# Designing a minibinder against NrdI

The target is the class Ib ribonucleoside-diphosphate reductase assembly flavoprotein NrdI from Corynebacterium.

Target sequence: MIVYWSGSGVTERIAKKYGGVHLNDYVPETRYTLIVPTYGSPRTGGGVPDAILQFLSLHGHCMDGVIGVGNTTFGEDFCFGAKDIATAFDVPLVTMIDMVPTREQAYTLNKIKEQYEEVS

Starting binder: SVLEEFEEIYEETAKGASPRQRKDLKRVLKAFKRFYPIYKKRGYSKKRLIRLFKKFLRAVLSQ

Predicted starting complex, target first:
Amino acid sequence: MIVYWSGSGVTERIAKKYGGVHLNDYVPETRYTLIVPTYGSPRTGGGVPDAILQFLSLHGHCMDGVIGVGNTTFGEDFCFGAKDIATAFDVPLVTMIDMVPTREQAYTLNKIKEQYEEVS
Amino acid sequence: SVLEEFEEIYEETAKGASPRQRKDLKRVLKAFKRFYPIYKKRGYSKKRLIRLFKKFLRAVLSQ
Repeated sequence: MIVYWSGSGVTERIAKKYGGVHLNDYVPETRYTLIVPTYGSPRTGGGVPDAILQFLSLHGHCMDGVIGVGNTTFGEDFCFGAKDIATAFDVPLVTMIDMVPTREQAYTLNKIKEQYEEVS
Repeated sequence: SVLEEFEEIYEETAKGASPRQRKDLKRVLKAFKRFYPIYKKRGYSKKRLIRLFKKFLRAVLSQ
């Protein structure tokens, strides 16, 4: 399945187009791809929201990959939270979306949705 | 070390936990071991990491 968390609604709008569900509606022991925003910078204490860390502490073992949502105005800090998650769980950082998916990223998201629908 | 403190806190918390809760507590422990090298490099204090770890263990016991 596709699972997301969203603070501002940007990540929610993207994820819902591809059948994504909020992490509160996750079905335990189901394989998933996580879509996460990164807020702030590592220098100001920003990063992965606590809700996502708590979710991953219980369900990270079922994660297939991570998709970041962020803003390229952060330069090298763009999607650093998603990078950290991918590193910590040794899973692919599938792509990083700058606020709105590109055509290629939309294709990737749809392929992931189709892959999970085929396994069910 | 912080990793040793994670282990000690986990073991003490698990003493009063059900088999289902022990499984989830272990998952939290493993997750924090994965995050620790990254957060140490980013300068997160030992105190902050321990507080967060305890918070997540308590959440398991509350559910």

All structures and binding effects here are computed, and none has been tested experimentally.

## Variant 1: Arg42 to Phe, Arg48 to Lys

Q: Binder Arg42, in helix 2, touches target Pro42 and Phe80 and forms a salt bridge with Asp84; binder Arg48 has no steady contact. How do these replacements fare?

A: The variant underperforms the starting design in silico and is dropped. No reliable pose emerges, perhaps because phenylalanine cannot form the salt bridge.

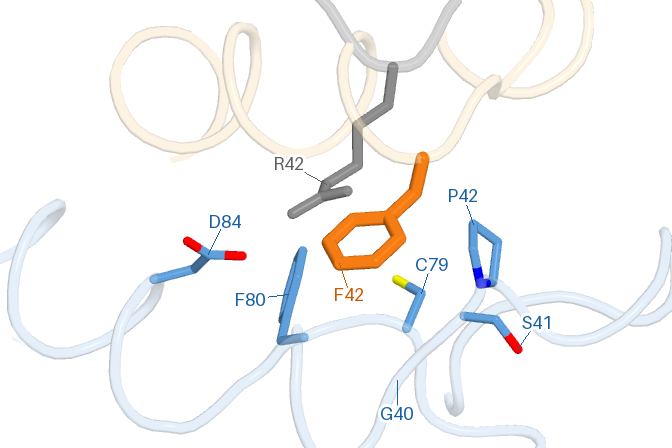
Arg42 to Phe near target Pro42, Phe80 and Asp84, with the old side chain gray, the new orange and target residues blue. Dashes in these pictures mark polar contacts in a single prediction; the text goes by what most predictions agree on, which may be fewer bonds.

## Variant 2: Asp24 to Leu, Val28 to Asn, Leu52 to Phe, Phe56 to Trp

Q: Binder Asp24 touches target Leu58, and binder Val28 meets target Ser57. In binder helix 3, Leu52 grazes target Asp50 and Leu53, while Phe56 rests against target Leu53 and Gln54. What happens?

A: Predicted binding is greatly reduced, so the starting design stays. The binder cannot be placed confidently, and no single replacement can be blamed.

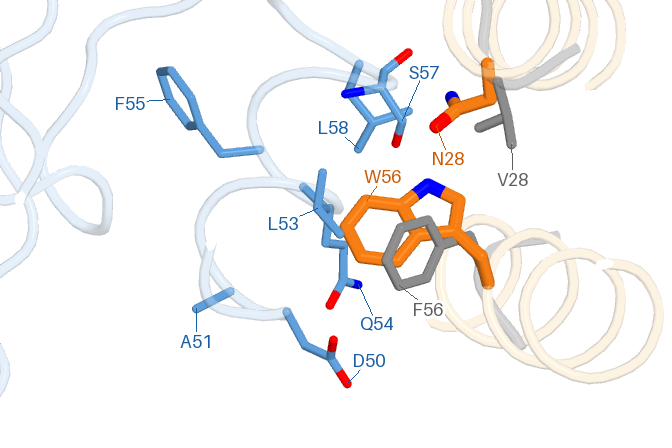
Phe56 to Trp and Val28 to Asn, overlaid on the earlier pose near target Leu53, Gln54 and Ser57.

## Variant 3: Arg34 to Ala, Phe35 to Leu

Q: Both helix 2 residues touch target Ala88 and Phe89. Arg34 also hydrogen-bonds to that alanine's backbone, and Phe35 reaches target Leu53. What do smaller side chains do?

A: The predicted effect is positive, making this the best design so far. Ala34 keeps target Ala88, and Leu35 meets target Leu56, Ser57 and Phe89. The pose shifts: binder Phe32 gains target Ser57 and Ile38 gains target Leu53 and Ile85, while binder Asp24 and Val28 lose contacts. Together, the smaller residues may let the helix seat better.

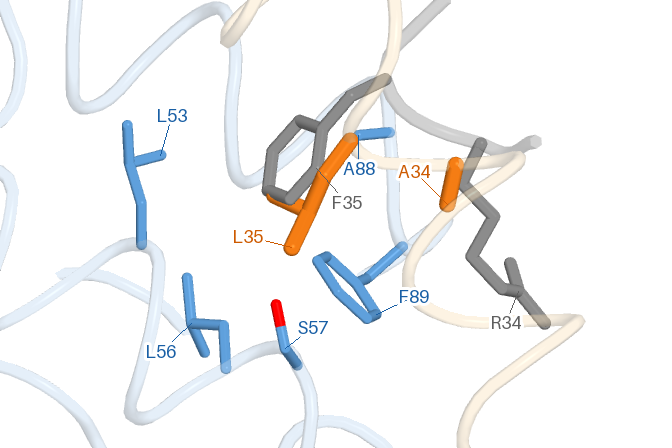
Phe35 to Leu and Arg34 to Ala near target Leu56, Ser57, Ala88 and Phe89.

## Variant 4: Val28 to Ile, Ile38 to Asn

Q: Binder Val28 now only brushes target Ser57 and Leu58, while Ile38 sits against target Val48, Leu53, Asp84 and Ile85. What is the effect?

A: The variant is predicted to bind far worse and is discarded. Its pose is uncertain; polar asparagine probably suits that largely hydrophobic patch poorly.

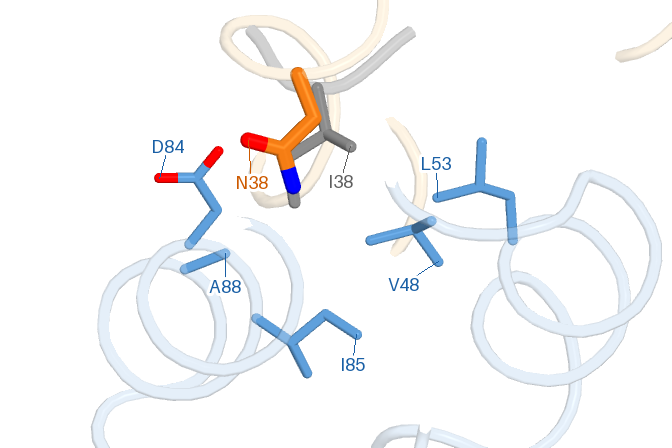
Ile38 to Asn, overlaid on the earlier pose near target Val48, Leu53 and Ile85.

## Variant 5: Leu35 to Asn, Tyr44 to Arg

Q: Binder Leu35 contacts target Leu56, Ser57 and Phe89, and Tyr44, in a binder loop, hydrogen-bonds to target Asp50. How does this pair fare?

A: It underperforms heavily in silico, and variant 3 stays. No dependable pose appears. Losing either leucine's hydrophobic contacts or tyrosine's hydrogen bond could be responsible.

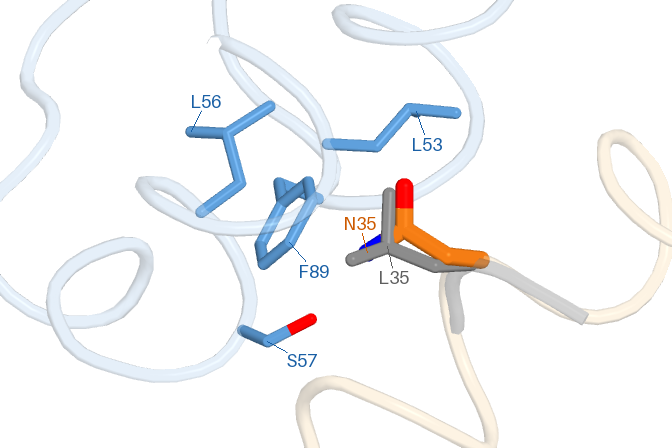
Leu35 to Asn, overlaid on the earlier pose near target Leu56 and Phe89.

## Variant 6: Ile38 to Ala, Arg48 to Lys

Q: Binder Ile38 covers target Val48, Leu53, Asp84 and Ile85; binder Arg48 grazes target Asp50. What follows from shortening both?

A: Predicted binding is reduced, and neither is kept. Ala38 touches only target Asp84, and Lys48 has no steady partner. The pose shifts, restoring contacts at binder Asp24 and Val28 but losing some at Phe32 and Leu35. Alanine is probably too short for the hydrophobic patch.

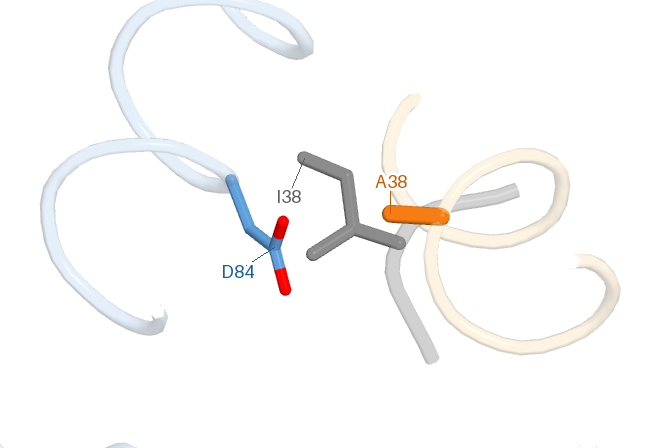
Ile38 to Ala near target Asp84, with the old binder overlaid on the new pose.

## Variant 7: Ala34 to Tyr, Leu35 to Phe, Ile38 to Leu, Lys41 to Leu

Q: Binder Ala34 touches target Ala88, next to the hydrophobic contacts of binder Leu35 and Ile38. Lys41 meets target Phe80 and forms a salt bridge with Asp84. What results?

A: The predicted effect is strongly negative, so the variant is dropped. It has no trustworthy pose. Aromatic rings may crowd the interface, and leucine cannot supply the salt bridge.

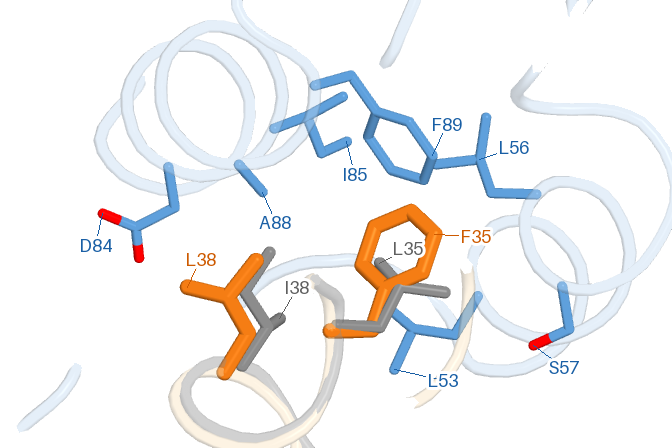
Leu35 to Phe and Ile38 to Leu, overlaid on the earlier pose near target Leu53, Ile85 and Phe89.

## Variant 8: Ala31 to Val, Leu35 to Phe, Ile38 to Phe, Phe56 to His

Q: Binder Ala31 touches target Ser57, Leu35 and Ile38 cover hydrophobic target residues, and Phe56 lies against target Gln54, Ser57 and Leu58. How does the combination perform?

A: It is predicted to bind much worse, leaving variant 3 in place. Placement is unreliable; the added bulk along helix 2 may prevent close approach.

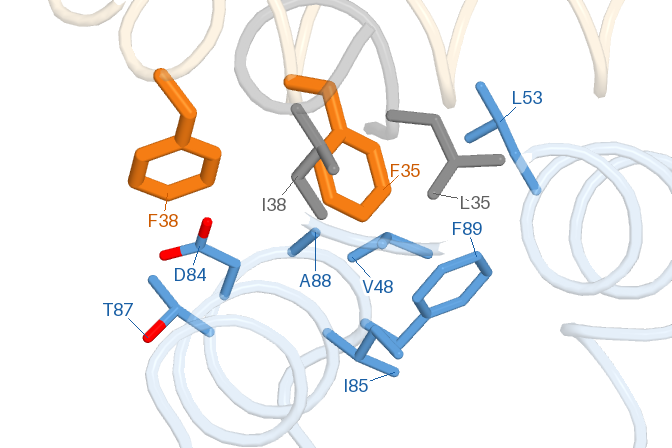
Leu35 to Phe and Ile38 to Phe near target Val48, Leu53 and Phe89.

## Variant 9: Phe32 to Tyr, Tyr39 to Leu, Lys41 to Arg, Arg42 to Glu

Q: Binder Phe32 touches target Ser57, and Tyr39 hydrogen-bonds to that serine and the target Leu53 backbone. Lys41 pairs with target Asp84. Arg42 now pairs with target Asp50 and hydrogen-bonds to the Gly45 and Val48 backbones. What happens?

A: Predicted binding is sharply reduced, and nothing is kept. No convincing pose forms. Glutamate cannot donate arginine's hydrogen bonds and may repel target Asp50.

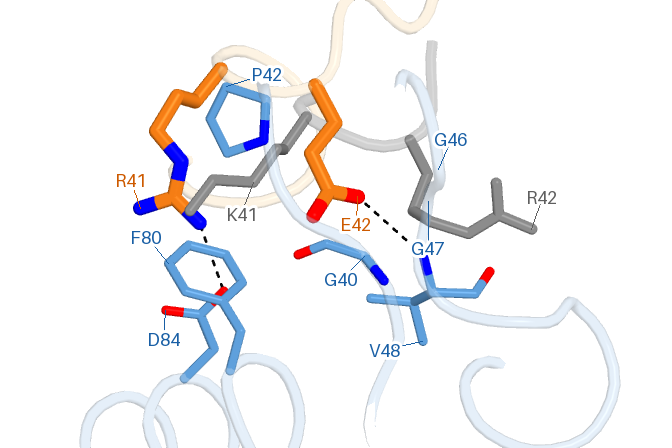
Arg42 to Glu and Lys41 to Arg near target Gly47, Val48, Phe80 and Asp84.

## Variant 10: Ile38 to Arg

Q: Binder Ile38 touches both acidic Asp84 and hydrophobic Val48, Leu53 and Ile85 on the target. How does a positive charge fare here?

A: The variant greatly underperforms in silico and is set aside. This replacement alone removes any reliable pose, suggesting that hydrophobic fit outweighs a possible salt bridge.

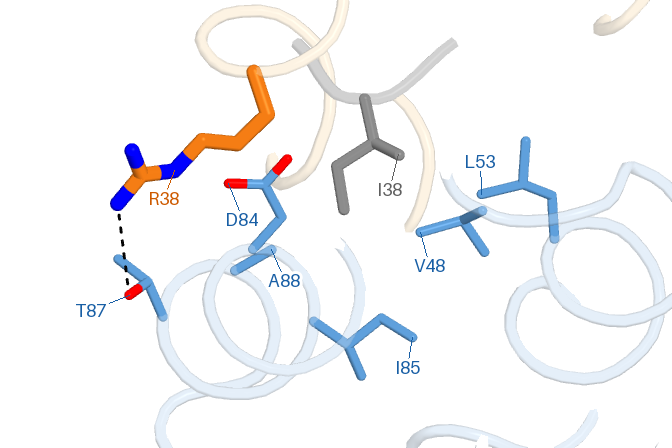
Ile38 to Arg near target Val48, Leu53, Asp84 and Ile85.

## Variant 11: Arg27 to Lys, Tyr44 to Trp

Q: Binder Arg27 forms a salt bridge with target Glu29 and touches His61; binder Tyr44 hydrogen-bonds to target Asp50. What do similar side chains do?

A: Their predicted effect is strongly negative, and variant 3 stays. Lys27 preserves both contacts, whereas Trp44 only skims target Asp50. The lost hydrogen bond is the likelier cause, though it is not isolated.

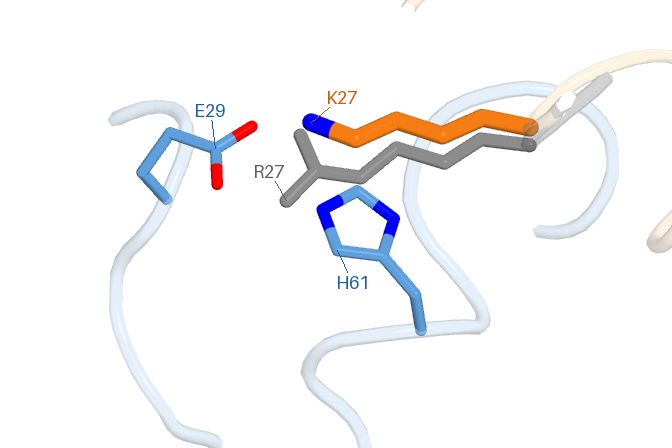
Arg27 to Lys near target Glu29 and His61.

## Variant 12: Val28 to Ile

Q: Binder Val28 is scarcely in contact with target Ser57 and Leu58. What does one more carbon do?

A: The variant outperforms in silico and becomes the best design so far. Ile28 rests against target Leu58, apparently closing a hydrophobic gap. This points to Asn38 as the trouble in variant 4.

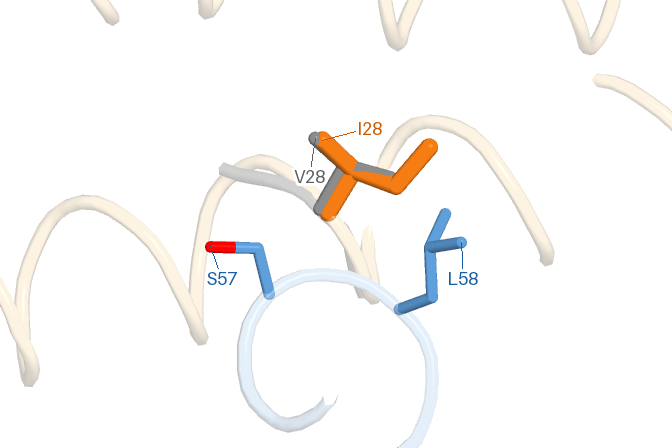
Val28 to Ile near target Ser57 and Leu58.

## Variant 13: Arg27 to His

Q: Binder Arg27 pairs with target Glu29 and now hydrogen-bonds to His61. How does histidine compare?

A: Predicted binding is essentially unchanged, so variant 12 stays. His27 keeps the hydrogen bond, and binder Ala31 gains target Phe89. The salt bridge disappears and seems dispensable.

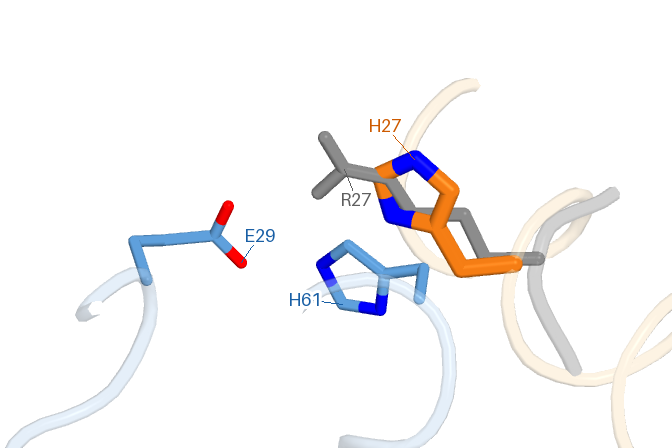
Arg27 to His near target Glu29 and His61.

## Variant 14: Ala31 to Ser, Tyr39 to Phe

Q: Binder Ala31 touches target Ser57, while Tyr39 lies against target Leu53 and hydrogen-bonds to its backbone and to Ser57. What if one gains a hydroxyl and the other loses one?

A: The predicted effect is about neutral, and neither is adopted. Phe39 retains target Leu53 without the hydrogen bonds. Ser31 bonds to the target Leu56 backbone and reaches Phe89, while binder Lys41 and Tyr44 add contacts. Gains and losses may cancel.

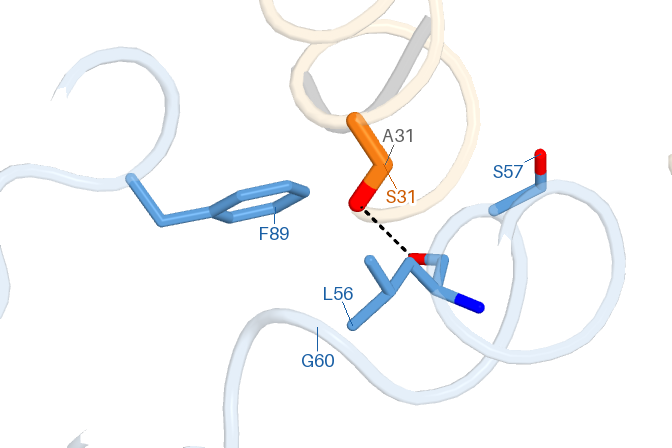
Ala31 to Ser near target Leu56, Ser57 and Phe89.

## Variant 15: Arg27 to Asn, Ile28 to Leu, Phe32 to Ser, Arg42 to Ile

Q: Binder Arg27 engages target Glu29 and His61, Ile28 touches target Leu58, and Phe32 touches target Ser57. Arg42 holds target Asp50 and the neighboring loop. What results?

A: The variant is predicted to bind worse and is dropped. Asn27 merely touches target His61, Leu28 moves to target Ser57, Ser32 loses contact, and Ile42 only grazes target Leu53. Binder Tyr39 also loses its hydrogen bonds, so the cost is probably shared.

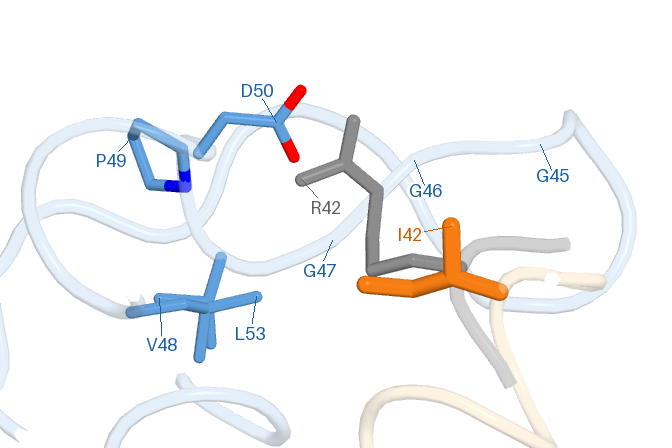
Arg42 to Ile near target Gly45, Val48, Asp50 and Leu53.

## Variant 16: Ala34 to Asp, Leu35 to Val, Ile38 to Glu, Arg42 to Val

Q: Binder Ala34, Leu35 and Ile38 cover target residues including Leu53, Ile85, Ala88 and Phe89, while Arg42 pairs with target Asp50. How do the replacements fare?

A: Predicted binding is severely reduced, and variant 12 stays. The pose is unresolved. The new acids probably suit a hydrophobic surface flanked by target Asp84 poorly.

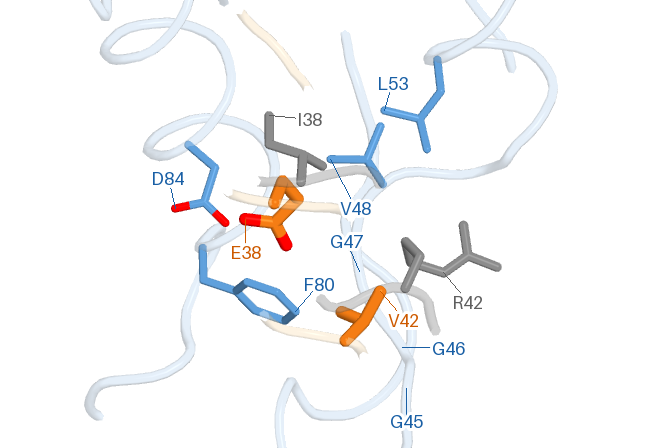
Arg42 to Val and Ile38 to Glu, overlaid on the earlier pose near target Val48, Leu53 and Asp84.

## Variant 17: Arg27 to Lys, Ile28 to Leu, Arg42 to Pro, Tyr44 to Glu

Q: Binder Arg27 meets target Glu29 and His61, Ile28 meets target Leu58, and both Arg42 and Tyr44 engage target Asp50. What happens?

A: The variant underperforms by a wide margin in silico and is discarded. No credible pose remains. Proline may distort helix 2, and glutamate may repel target Asp50.

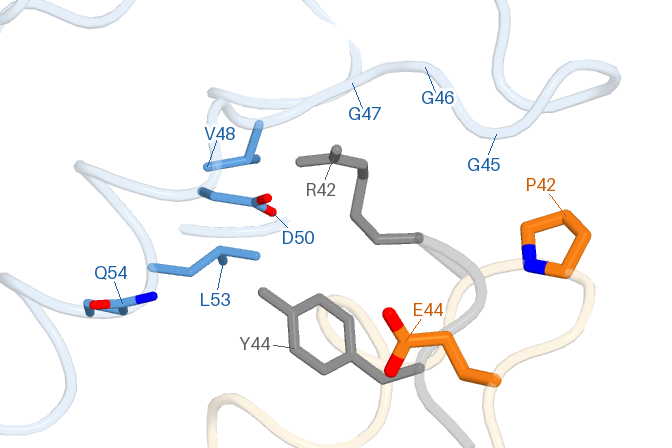
Arg42 to Pro and Tyr44 to Glu, overlaid on the earlier pose near target Gly45, Val48 and Asp50.

## Variant 18: Arg27 to His, Ile38 to Val, Lys54 to Arg, Arg58 to Gln

Q: Binder Arg27 engages target Glu29 and His61, and Ile38 covers target Val48, Leu53, Asp84 and Ile85. Lys54 and Arg58, in binder helix 3, have no steady contacts. What is the effect?

A: Predicted binding is improved, and all four enter the best design so far. His27 bonds to target His61, and Val38 keeps target Val48 and Leu53. Binder Ala31 gains target Phe89, and Lys41 gains target Phe80; Arg54 and Gln58 still lack partners. His27 alone was neutral, and the contacts do not reveal which replacement helps.

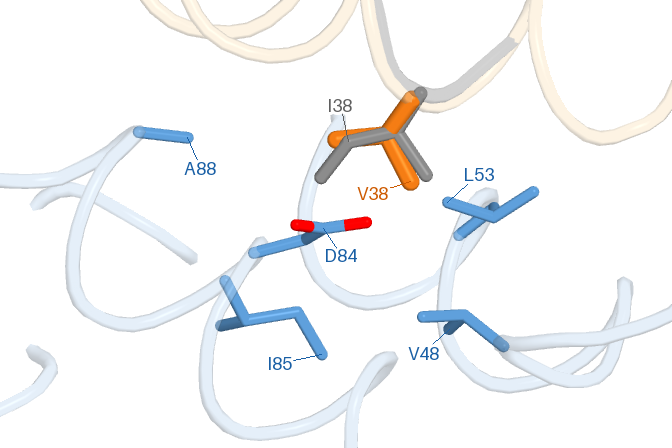
Ile38 to Val near target Val48, Leu53 and Ile85.

## Variant 19: Thr13 to Ser

Q: Binder Thr13, in helix 1, has no lasting target contact. What does serine do?

A: Predicted binding is about unchanged, so threonine stays. Ser13 makes no contact either, which likely explains the result.

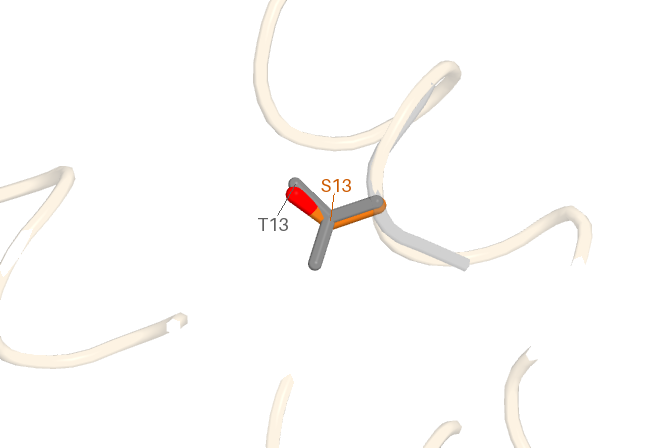
Thr13 to Ser, with no target residue close enough to draw.

## What the predictions favor

Variant 18 is the overall best. It has a confidently modeled interface and is predicted to bind far better than the starting design.

Final binder: SVLEEFEEIYEETAKGASPRQRKDLKHILKAFKALYPVYKKRGYSKKRLIRLFRKFLQAVLSQ

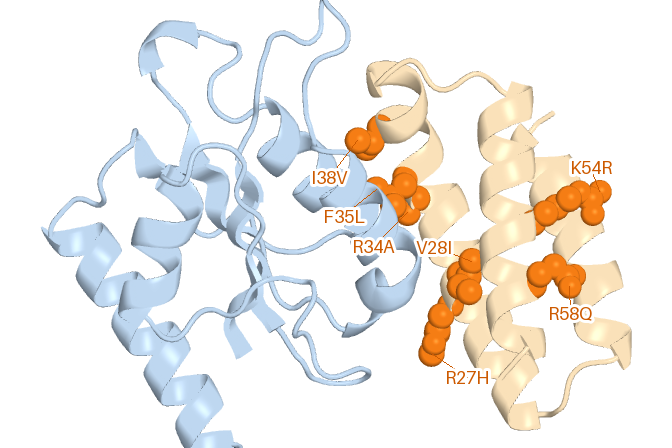
The final complex, with the target pale blue, the binder pale orange and side chains differing from the start as orange spheres.

The predictions favor compact, nonpolar side chains along binder helix 2: isoleucine at 28 against target Leu58, alanine at 34 against target Ala88, leucine at 35 against target Leu56 and Phe89, and valine or isoleucine at 38 against target Val48 and Leu53. Binder Ala31, Phe32 and Phe56 surround target Ser57.

At the edges, they favor binder Lys41 facing target Asp84, Arg42 and Tyr44 facing target Asp50, and histidine or arginine at 27 facing target His61. Binder Tyr39 adds hydrogen bonds, though phenylalanine is tolerated alongside Ser31.

The clearest thing to avoid is arginine at binder position 38. Evidence from combined replacements also argues against polar or bulky residues at 35 and 38, acids facing target Asp50 or Asp84, and removing Arg42 or Tyr44.